Target, an SCP2 sterol-binding domain-containing protein from an Alphaproteobacteria bacterium: MTLDTLIARFQDKLKTHPDFRATVKFDLGADGILLVDSTSRPGKVAAQDGEAQLTLTLAKDLLLGFMAGTKDPNVAYLTGKLKVKGPMGLAMKLNALLED

Starting binder, a 126-residue nanobody numbered sequentially along its chain: QVQLVESGGGLVQPGGSLRLSCAASGSSPSVLASGWYRQAPGKQRELVAHIFYNGETNYADSVKGRFTISRDNAKNTVYLQMNSLKPEDTAVYYCNEISGEGGSSRILVPFFESSWGQGTQVTVSS

The site is a mostly helical face of the target, where nonpolar V75, Y77, L78 and M92 lie alongside polar D72, N74 and N95. At the start, the binder's L32 (CDR1), F52 (CDR2) and I98 (CDR3) gather around target L78, and its Y53 (CDR2) hydrogen bonds to target D72. Binder residues 106 to 112 of CDR3 supply further packing and backbone hydrogen bonds to target N74 and N95.

All structures and binding effects here come from computation rather than measurement. Each variant is built on, and compared with, the best binder so far, called the working design.

Following N58Y in CDR2, predicted binding to the target is reduced. The binder's N58 only grazes target T79, and with tyrosine there the complex has no reliable pose. The ring may be too bulky for this edge of the interface, and N58 stays.

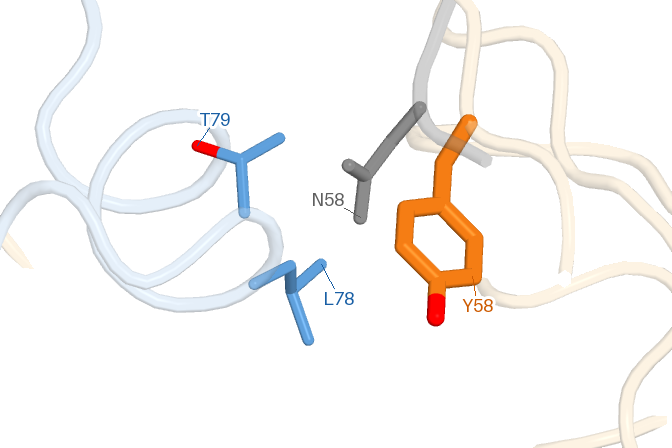
N58Y near target L78 and T79, with the old side chain in gray, the new one in orange and target residues in blue. Here and below, any dashes link polar atoms that lie close in one sampled model; some don't hold up in repeat predictions, and the text doesn't count them.

With G103V and S104R tried together in CDR3, binding rises, per the model. Neither original residue holds a steady contact with the target. V103 now makes a backbone hydrogen bond to target N74, while R104 remains unengaged and the binder's Y53 stops packing on target V75. Valine may steady a loop that glycine leaves flexible, though the two swaps are not separated. Both enter the working design.

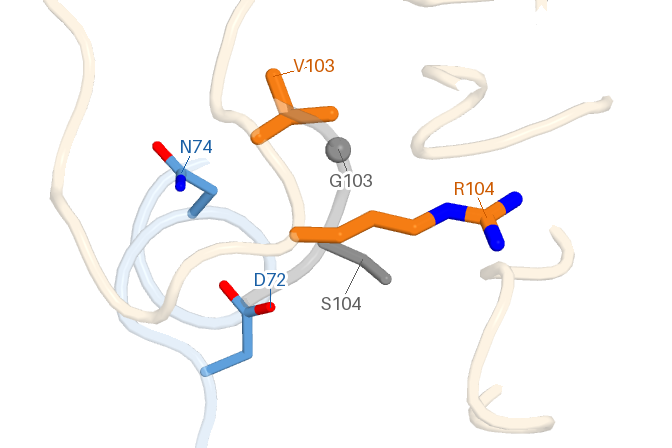
G103V and S104R with target D72 and N74.

The I107R, V109N and F112H variant is predicted to engage the target more strongly than the working design does. R107 keeps isoleucine's backbone hydrogen bond to target N74 and its packing on N95, and adds a salt bridge to target E99. N109 preserves its own backbone bond to target N74. H112 retains target L78 but gives up phenylalanine's contacts with N74 and Y77.

Nearby, the binder's R106, P110 and F111 gain packing on target D72, Y77 and M88, respectively, while its L108 stops packing on target N74. The new charge pair is a plausible contributor, but the gain belongs to the three CDR3 swaps jointly, and all are carried forward.

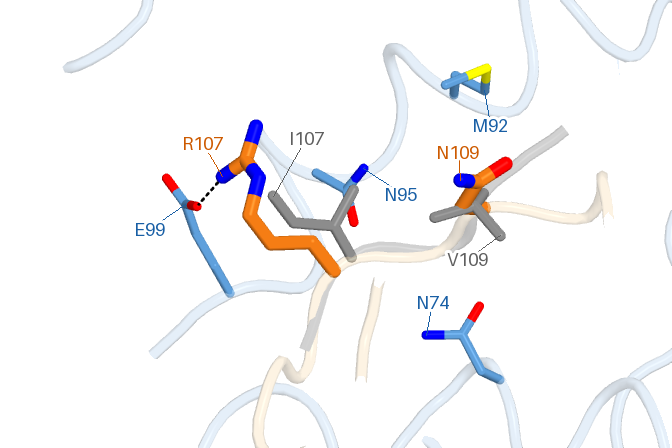
I107R and V109N with target N74, M92, N95 and E99.

When Y53H and P110Y are modeled together, the complex is greatly destabilized. The binder's Y53 had packed on and hydrogen bonded to target D72, and its P110 had rested on target Y77 and M88. No dependable pose remains. Histidine may fall short of the aspartate, or tyrosine may crowd the space that proline fills, and neither swap is kept.

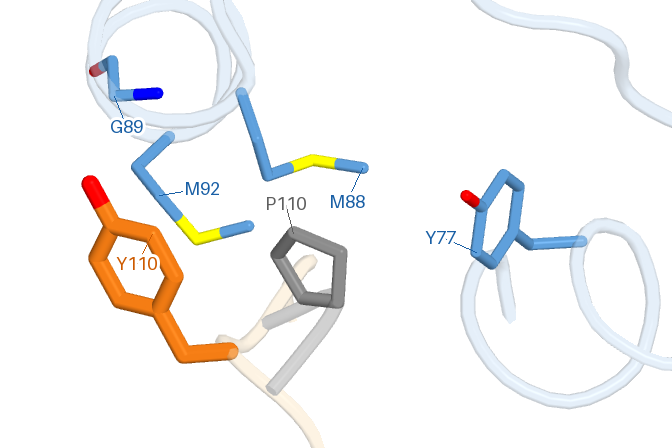
P110Y with target Y77, M88, G89 and M92.

Following L108G and P110V, predicted binding is sharply reduced. In the working design, L108 lies against target P73 and L82 and forms a backbone hydrogen bond to N95, while P110 touches target Y77 and M88. The variant cannot be placed with confidence. Glycine removes a nonpolar side chain, and losing proline as well may loosen the loop, but their shares of the loss are unknown.

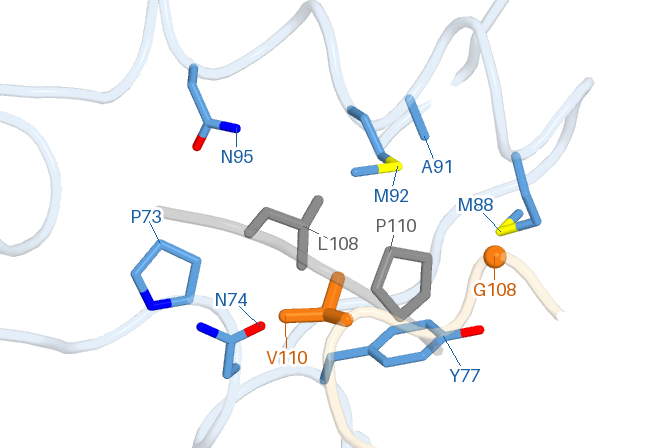
P110V and L108G, laid onto the earlier design's pose, with target P73, N74, Y77, M88, A91, M92 and N95.

With F52L, S105D and L108Y, binding drops steeply, per the model. The binder's F52 had covered target V75, L78 and T79, its L108 had packed on target P73 and L82, and its S105 had no lasting contact. The variant shrinks one packing residue, enlarges another and adds negative charge near a site that carries acidic residues. Any of these could matter, and the pose is too uncertain to distinguish them.

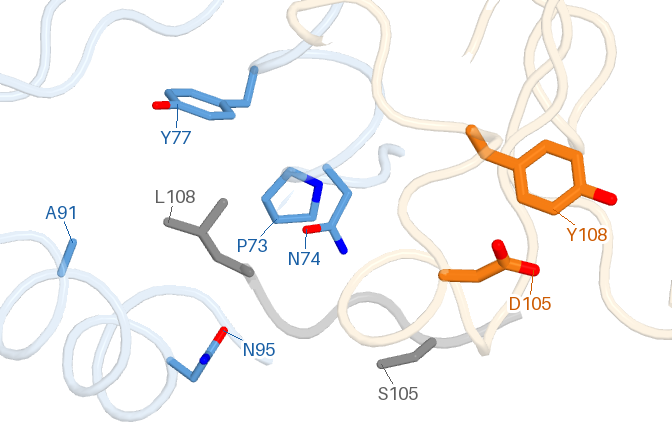
L108Y and S105D, laid onto the earlier design's pose, with target P73, N74, Y77, A91 and N95.

The variant carrying F52L alone is predicted to engage the target far less strongly than the working design does. Leucine is still hydrophobic, yet no trustworthy pose emerges. The broad, flat phenylalanine ring is probably needed to span target V75, L78 and T79. This swap could by itself account for the preceding result, which leaves S105D and L108Y unjudged.

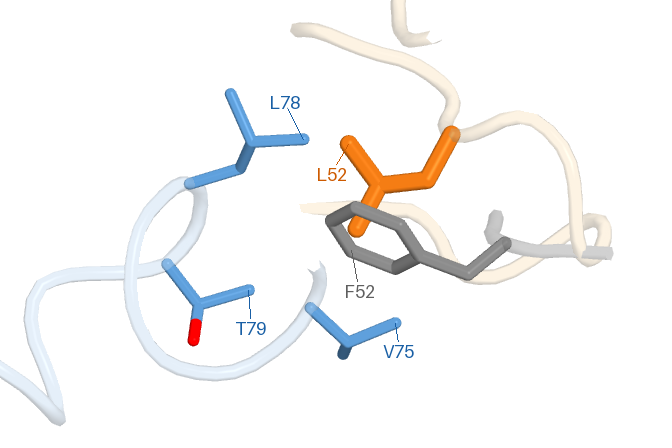
F52L with target V75, L78 and T79.

When H112L is modeled, the complex is stabilized. Both histidine and leucine at this CDR3 position pack on target L78, so the contact partner is unchanged. A likely explanation is that a nonpolar side chain suits the target's leucine better than a polar imidazole, which is costly to remove from water. L112 joins the working design.

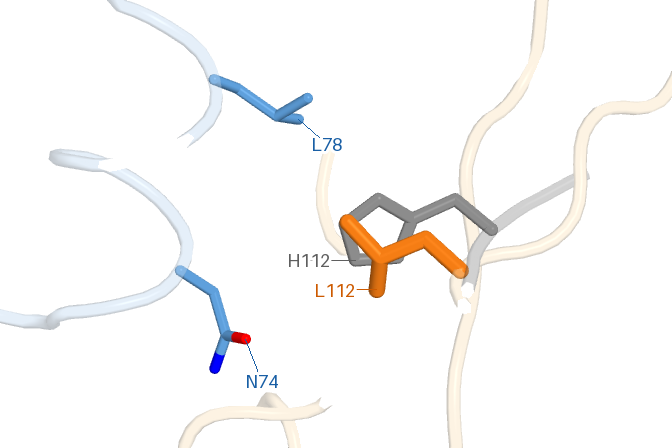
H112L with target N74 and L78.

Following N58R and I98F, predicted binding is greatly reduced. The binder's N58 by now packs on target T79, and its I98 on target L78. Both replacements are larger, and the complex loses any well-defined pose. Crowding would fit the earlier N58Y result, although either swap could be responsible here.

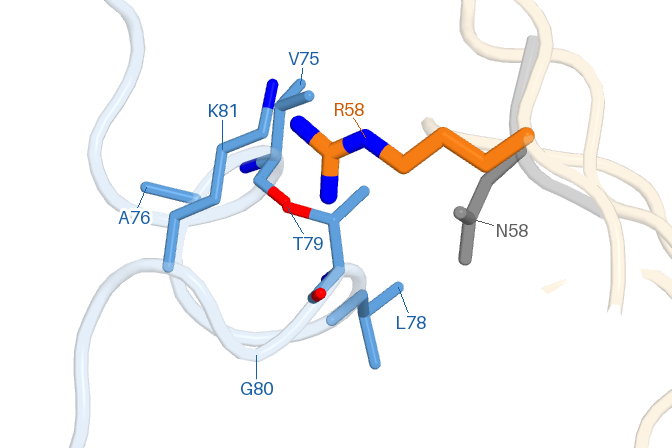
N58R, laid onto the earlier design's pose, with target V75, A76, L78, T79, G80 and K81.

With L32I, F52L and F111Y, binding falls far below that of the working design, per the model. Beforehand, the binder's L32 touches target N74 and L78, its F52 spans target V75, L78 and T79, and its F111 lies on target M88 and M92. Afterward, no pose is reliable. Because F52L is damaging alone, little can be concluded about the altered branching at 32 or the added hydroxyl at 111.

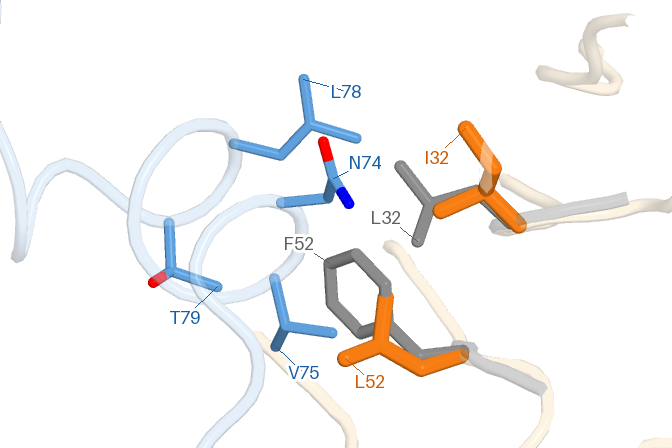
F52L and L32I, laid onto the earlier design's pose, with target N74, V75, L78 and T79.

The F52R, Y53D and F111S variant is expected to engage the target much more weakly than the working design does. All three swaps replace aromatic rings with charged or small polar groups, and the binder no longer has a clear placement. Arginine would face the largely nonpolar patch at target V75 and L78, aspartate could repel target D72, and serine would leave target M88 and M92 uncovered. Each is a plausible cost, but none is isolated.

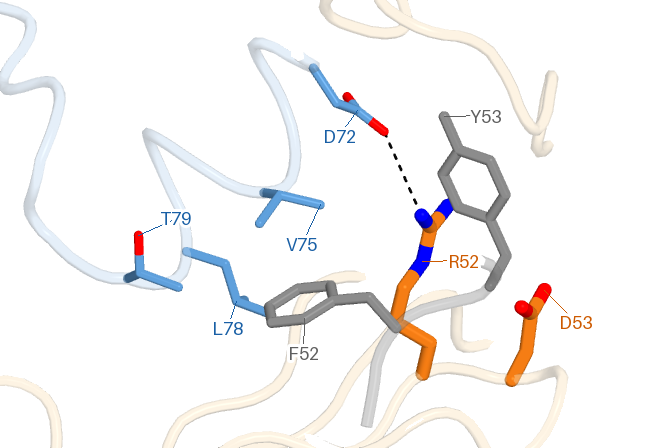
F52R and Y53D with target D72, V75, L78 and T79.

When L32I and F52S are modeled, the complex is strongly destabilized. Both binder positions had packed on target L78, and their new contacts cannot be read from the uncertain pose. Serine offers even less nonpolar surface than leucine, consistent with a need for the ring at 52. L32I is again accompanied by a swap at 52, so its own effect stays unknown.

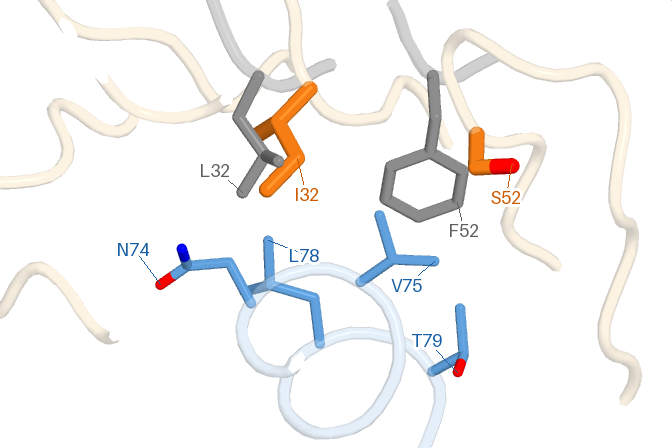
L32I and F52S with target N74, V75, L78 and T79.

Following F111L, predicted binding is reduced. The binder's F111 packs on target M88 and M92, whereas L111 makes no steady contact. Methionine side chains pack well against aromatic rings, and leucine probably lacks the reach to take the ring's place. F111 is retained.

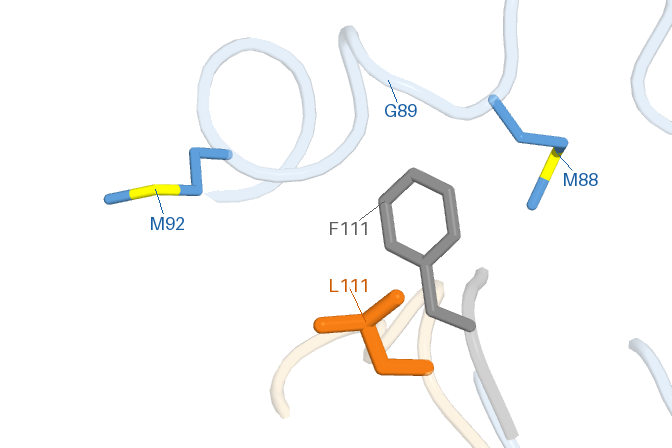
F111L with target M88, G89 and M92.

With P110L, binding rises, per the model. Proline at this stage contacts target M88 and M92, and leucine keeps both while also reaching Y77 and A91. The binder's R106 gains a salt bridge to target D100 and loses a hydrogen bond to the target's G69 backbone, while the binder's L108 gains packing on target L82.

Leucine appears to fill this nonpolar patch more completely, and the swap is adopted. Proline is therefore dispensable. The earlier tyrosine and valine may have had unsuitable shapes, or their companion swaps may have caused those losses.

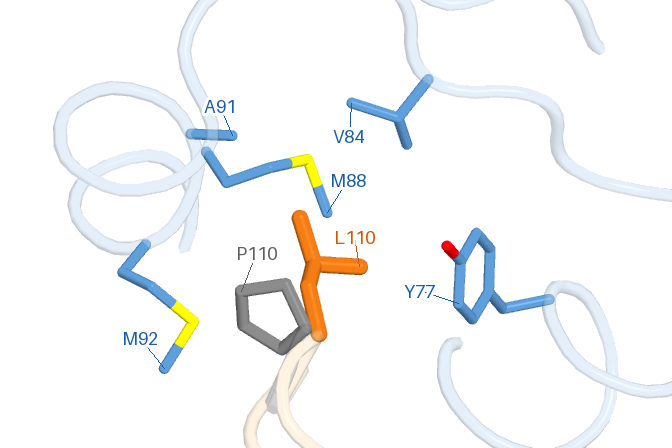
P110L with target Y77, V84, M88, A91 and M92.

The I98V variant is predicted to engage the target about as strongly as the working design does. Valine still packs on target L78, although the binder's R107 stops packing on target N95. The extra carbon of isoleucine seems to matter little, and with no clear gain I98 stays.

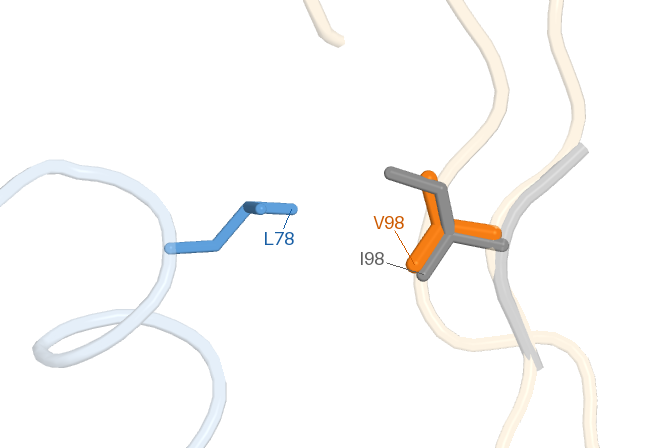
I98V with target L78.

When R107V is modeled, the complex is greatly destabilized. Valine keeps the backbone hydrogen bond to target N74 and the packing on N95, and it touches target E99 but cannot form arginine's salt bridge. The binder's V103 and R106 also lose packing on target N74 and D72, respectively.

New contacts do not make up for this: the binder's R104 pairs with target E99, its E56 packs on target V75, and its R106 bonds to the target's G69 backbone. The result suggests that the charge is most useful at position 107 itself, and R107 remains.

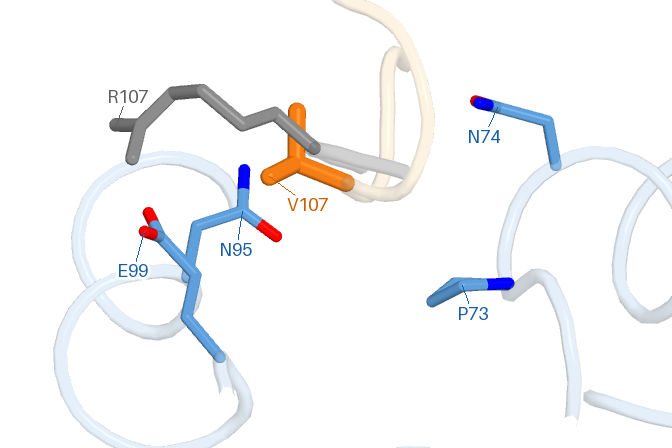
R107V with target P73, N74, N95 and E99.

Following F52L, now on the working design that carries L110 and L112, predicted binding is again sharply reduced. This time the contacts can be read. Leucine holds target V75 but misses L78 and T79, and the binder's N58 also loses target T79. This supports the inference that the ring is needed to span the patch, and F52 stays.

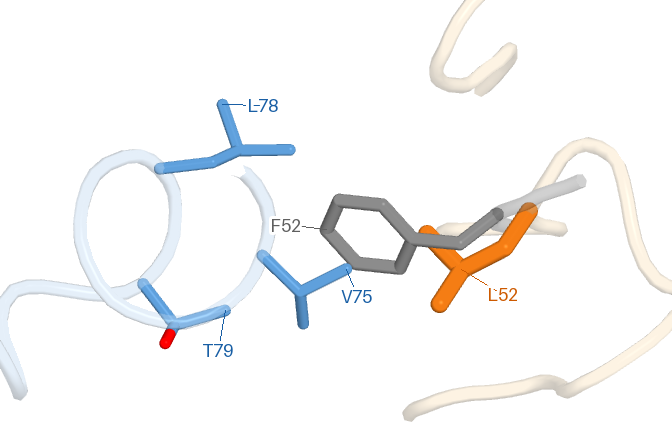
F52L beside target V75, L78 and T79.

With G102F in CDR3, binding drops, per the model. Neither glycine nor phenylalanine touches the target steadily, so direct contacts do not explain the result. The binder's R106 loses its salt bridge to target D100, which may reflect a shift in the loop once glycine's flexibility is gone. G102 is kept.

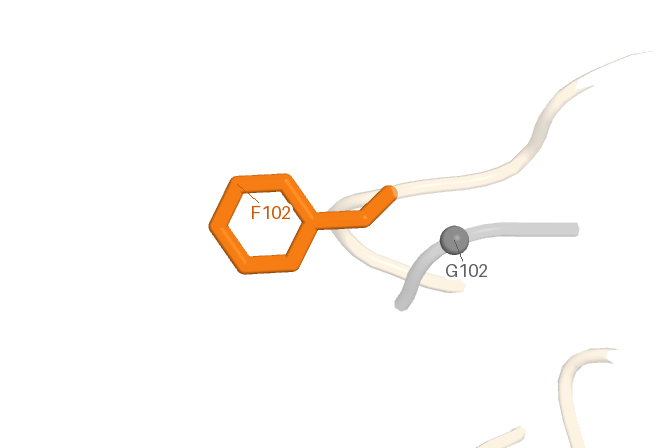
G102F, with the old binder laid onto the new pose and no target residue close enough to be drawn.

The best design overall is the one reached with P110L. It differs from the start by G103V, S104R, I107R, V109N, P110L and F112L, all in CDR3, and is predicted to bind far better, through a confidently modeled interface.

Final binder: QVQLVESGGGLVQPGGSLRLSCAASGSSPSVLASGWYRQAPGKQRELVAHIFYNGETNYADSVKGRFTISRDNAKNTVYLQMNSLKPEDTAVYYCNEISGEGVRSRRLNLFLESSWGQGTQVTVSS

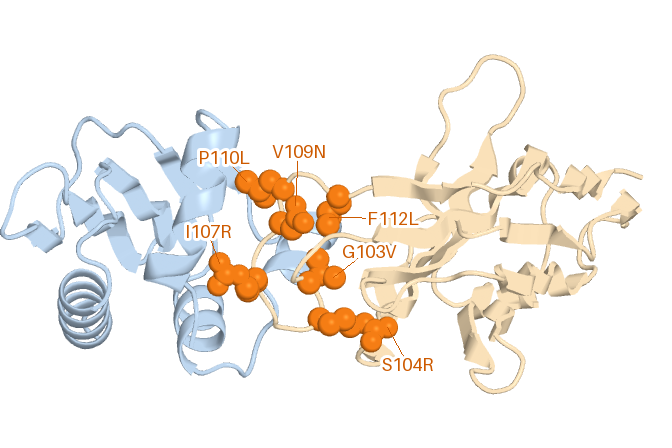
The whole final complex, with the target in pale blue, the binder in pale orange and the side chains that differ from the start as orange spheres.

The predictions favor a binder that covers two nonpolar patches of this target. Around target V75, L78 and T79, they favor phenylalanine at binder position 52, leucine over histidine at 112, and either isoleucine or valine at 98, with L32 completing the packing. Around target Y77, M88, A91 and M92, they favor leucine at binder position 110 and phenylalanine at 111.

At the polar parts of the site, the favored design pairs its R107 with target E99 and, with less direct evidence, its R106 with target D100. Its Y53 hydrogen bonds to target D72, and the backbone of binder residues 107 to 109 bonds to target N74 and N95, while binder L108 packs on target P73 and L82.

The clearest things to avoid in the binder, according to the predictions, are giving up the ring at 52 and replacing the arginine at 107 with valine. Smaller losses follow leucine at 111, tyrosine at 58 and phenylalanine at 102. Swaps at 32, 53 and 108 appear only in combinations predicted to bind much worse, so keeping the original residues there is prudent, though their individual importance is unresolved.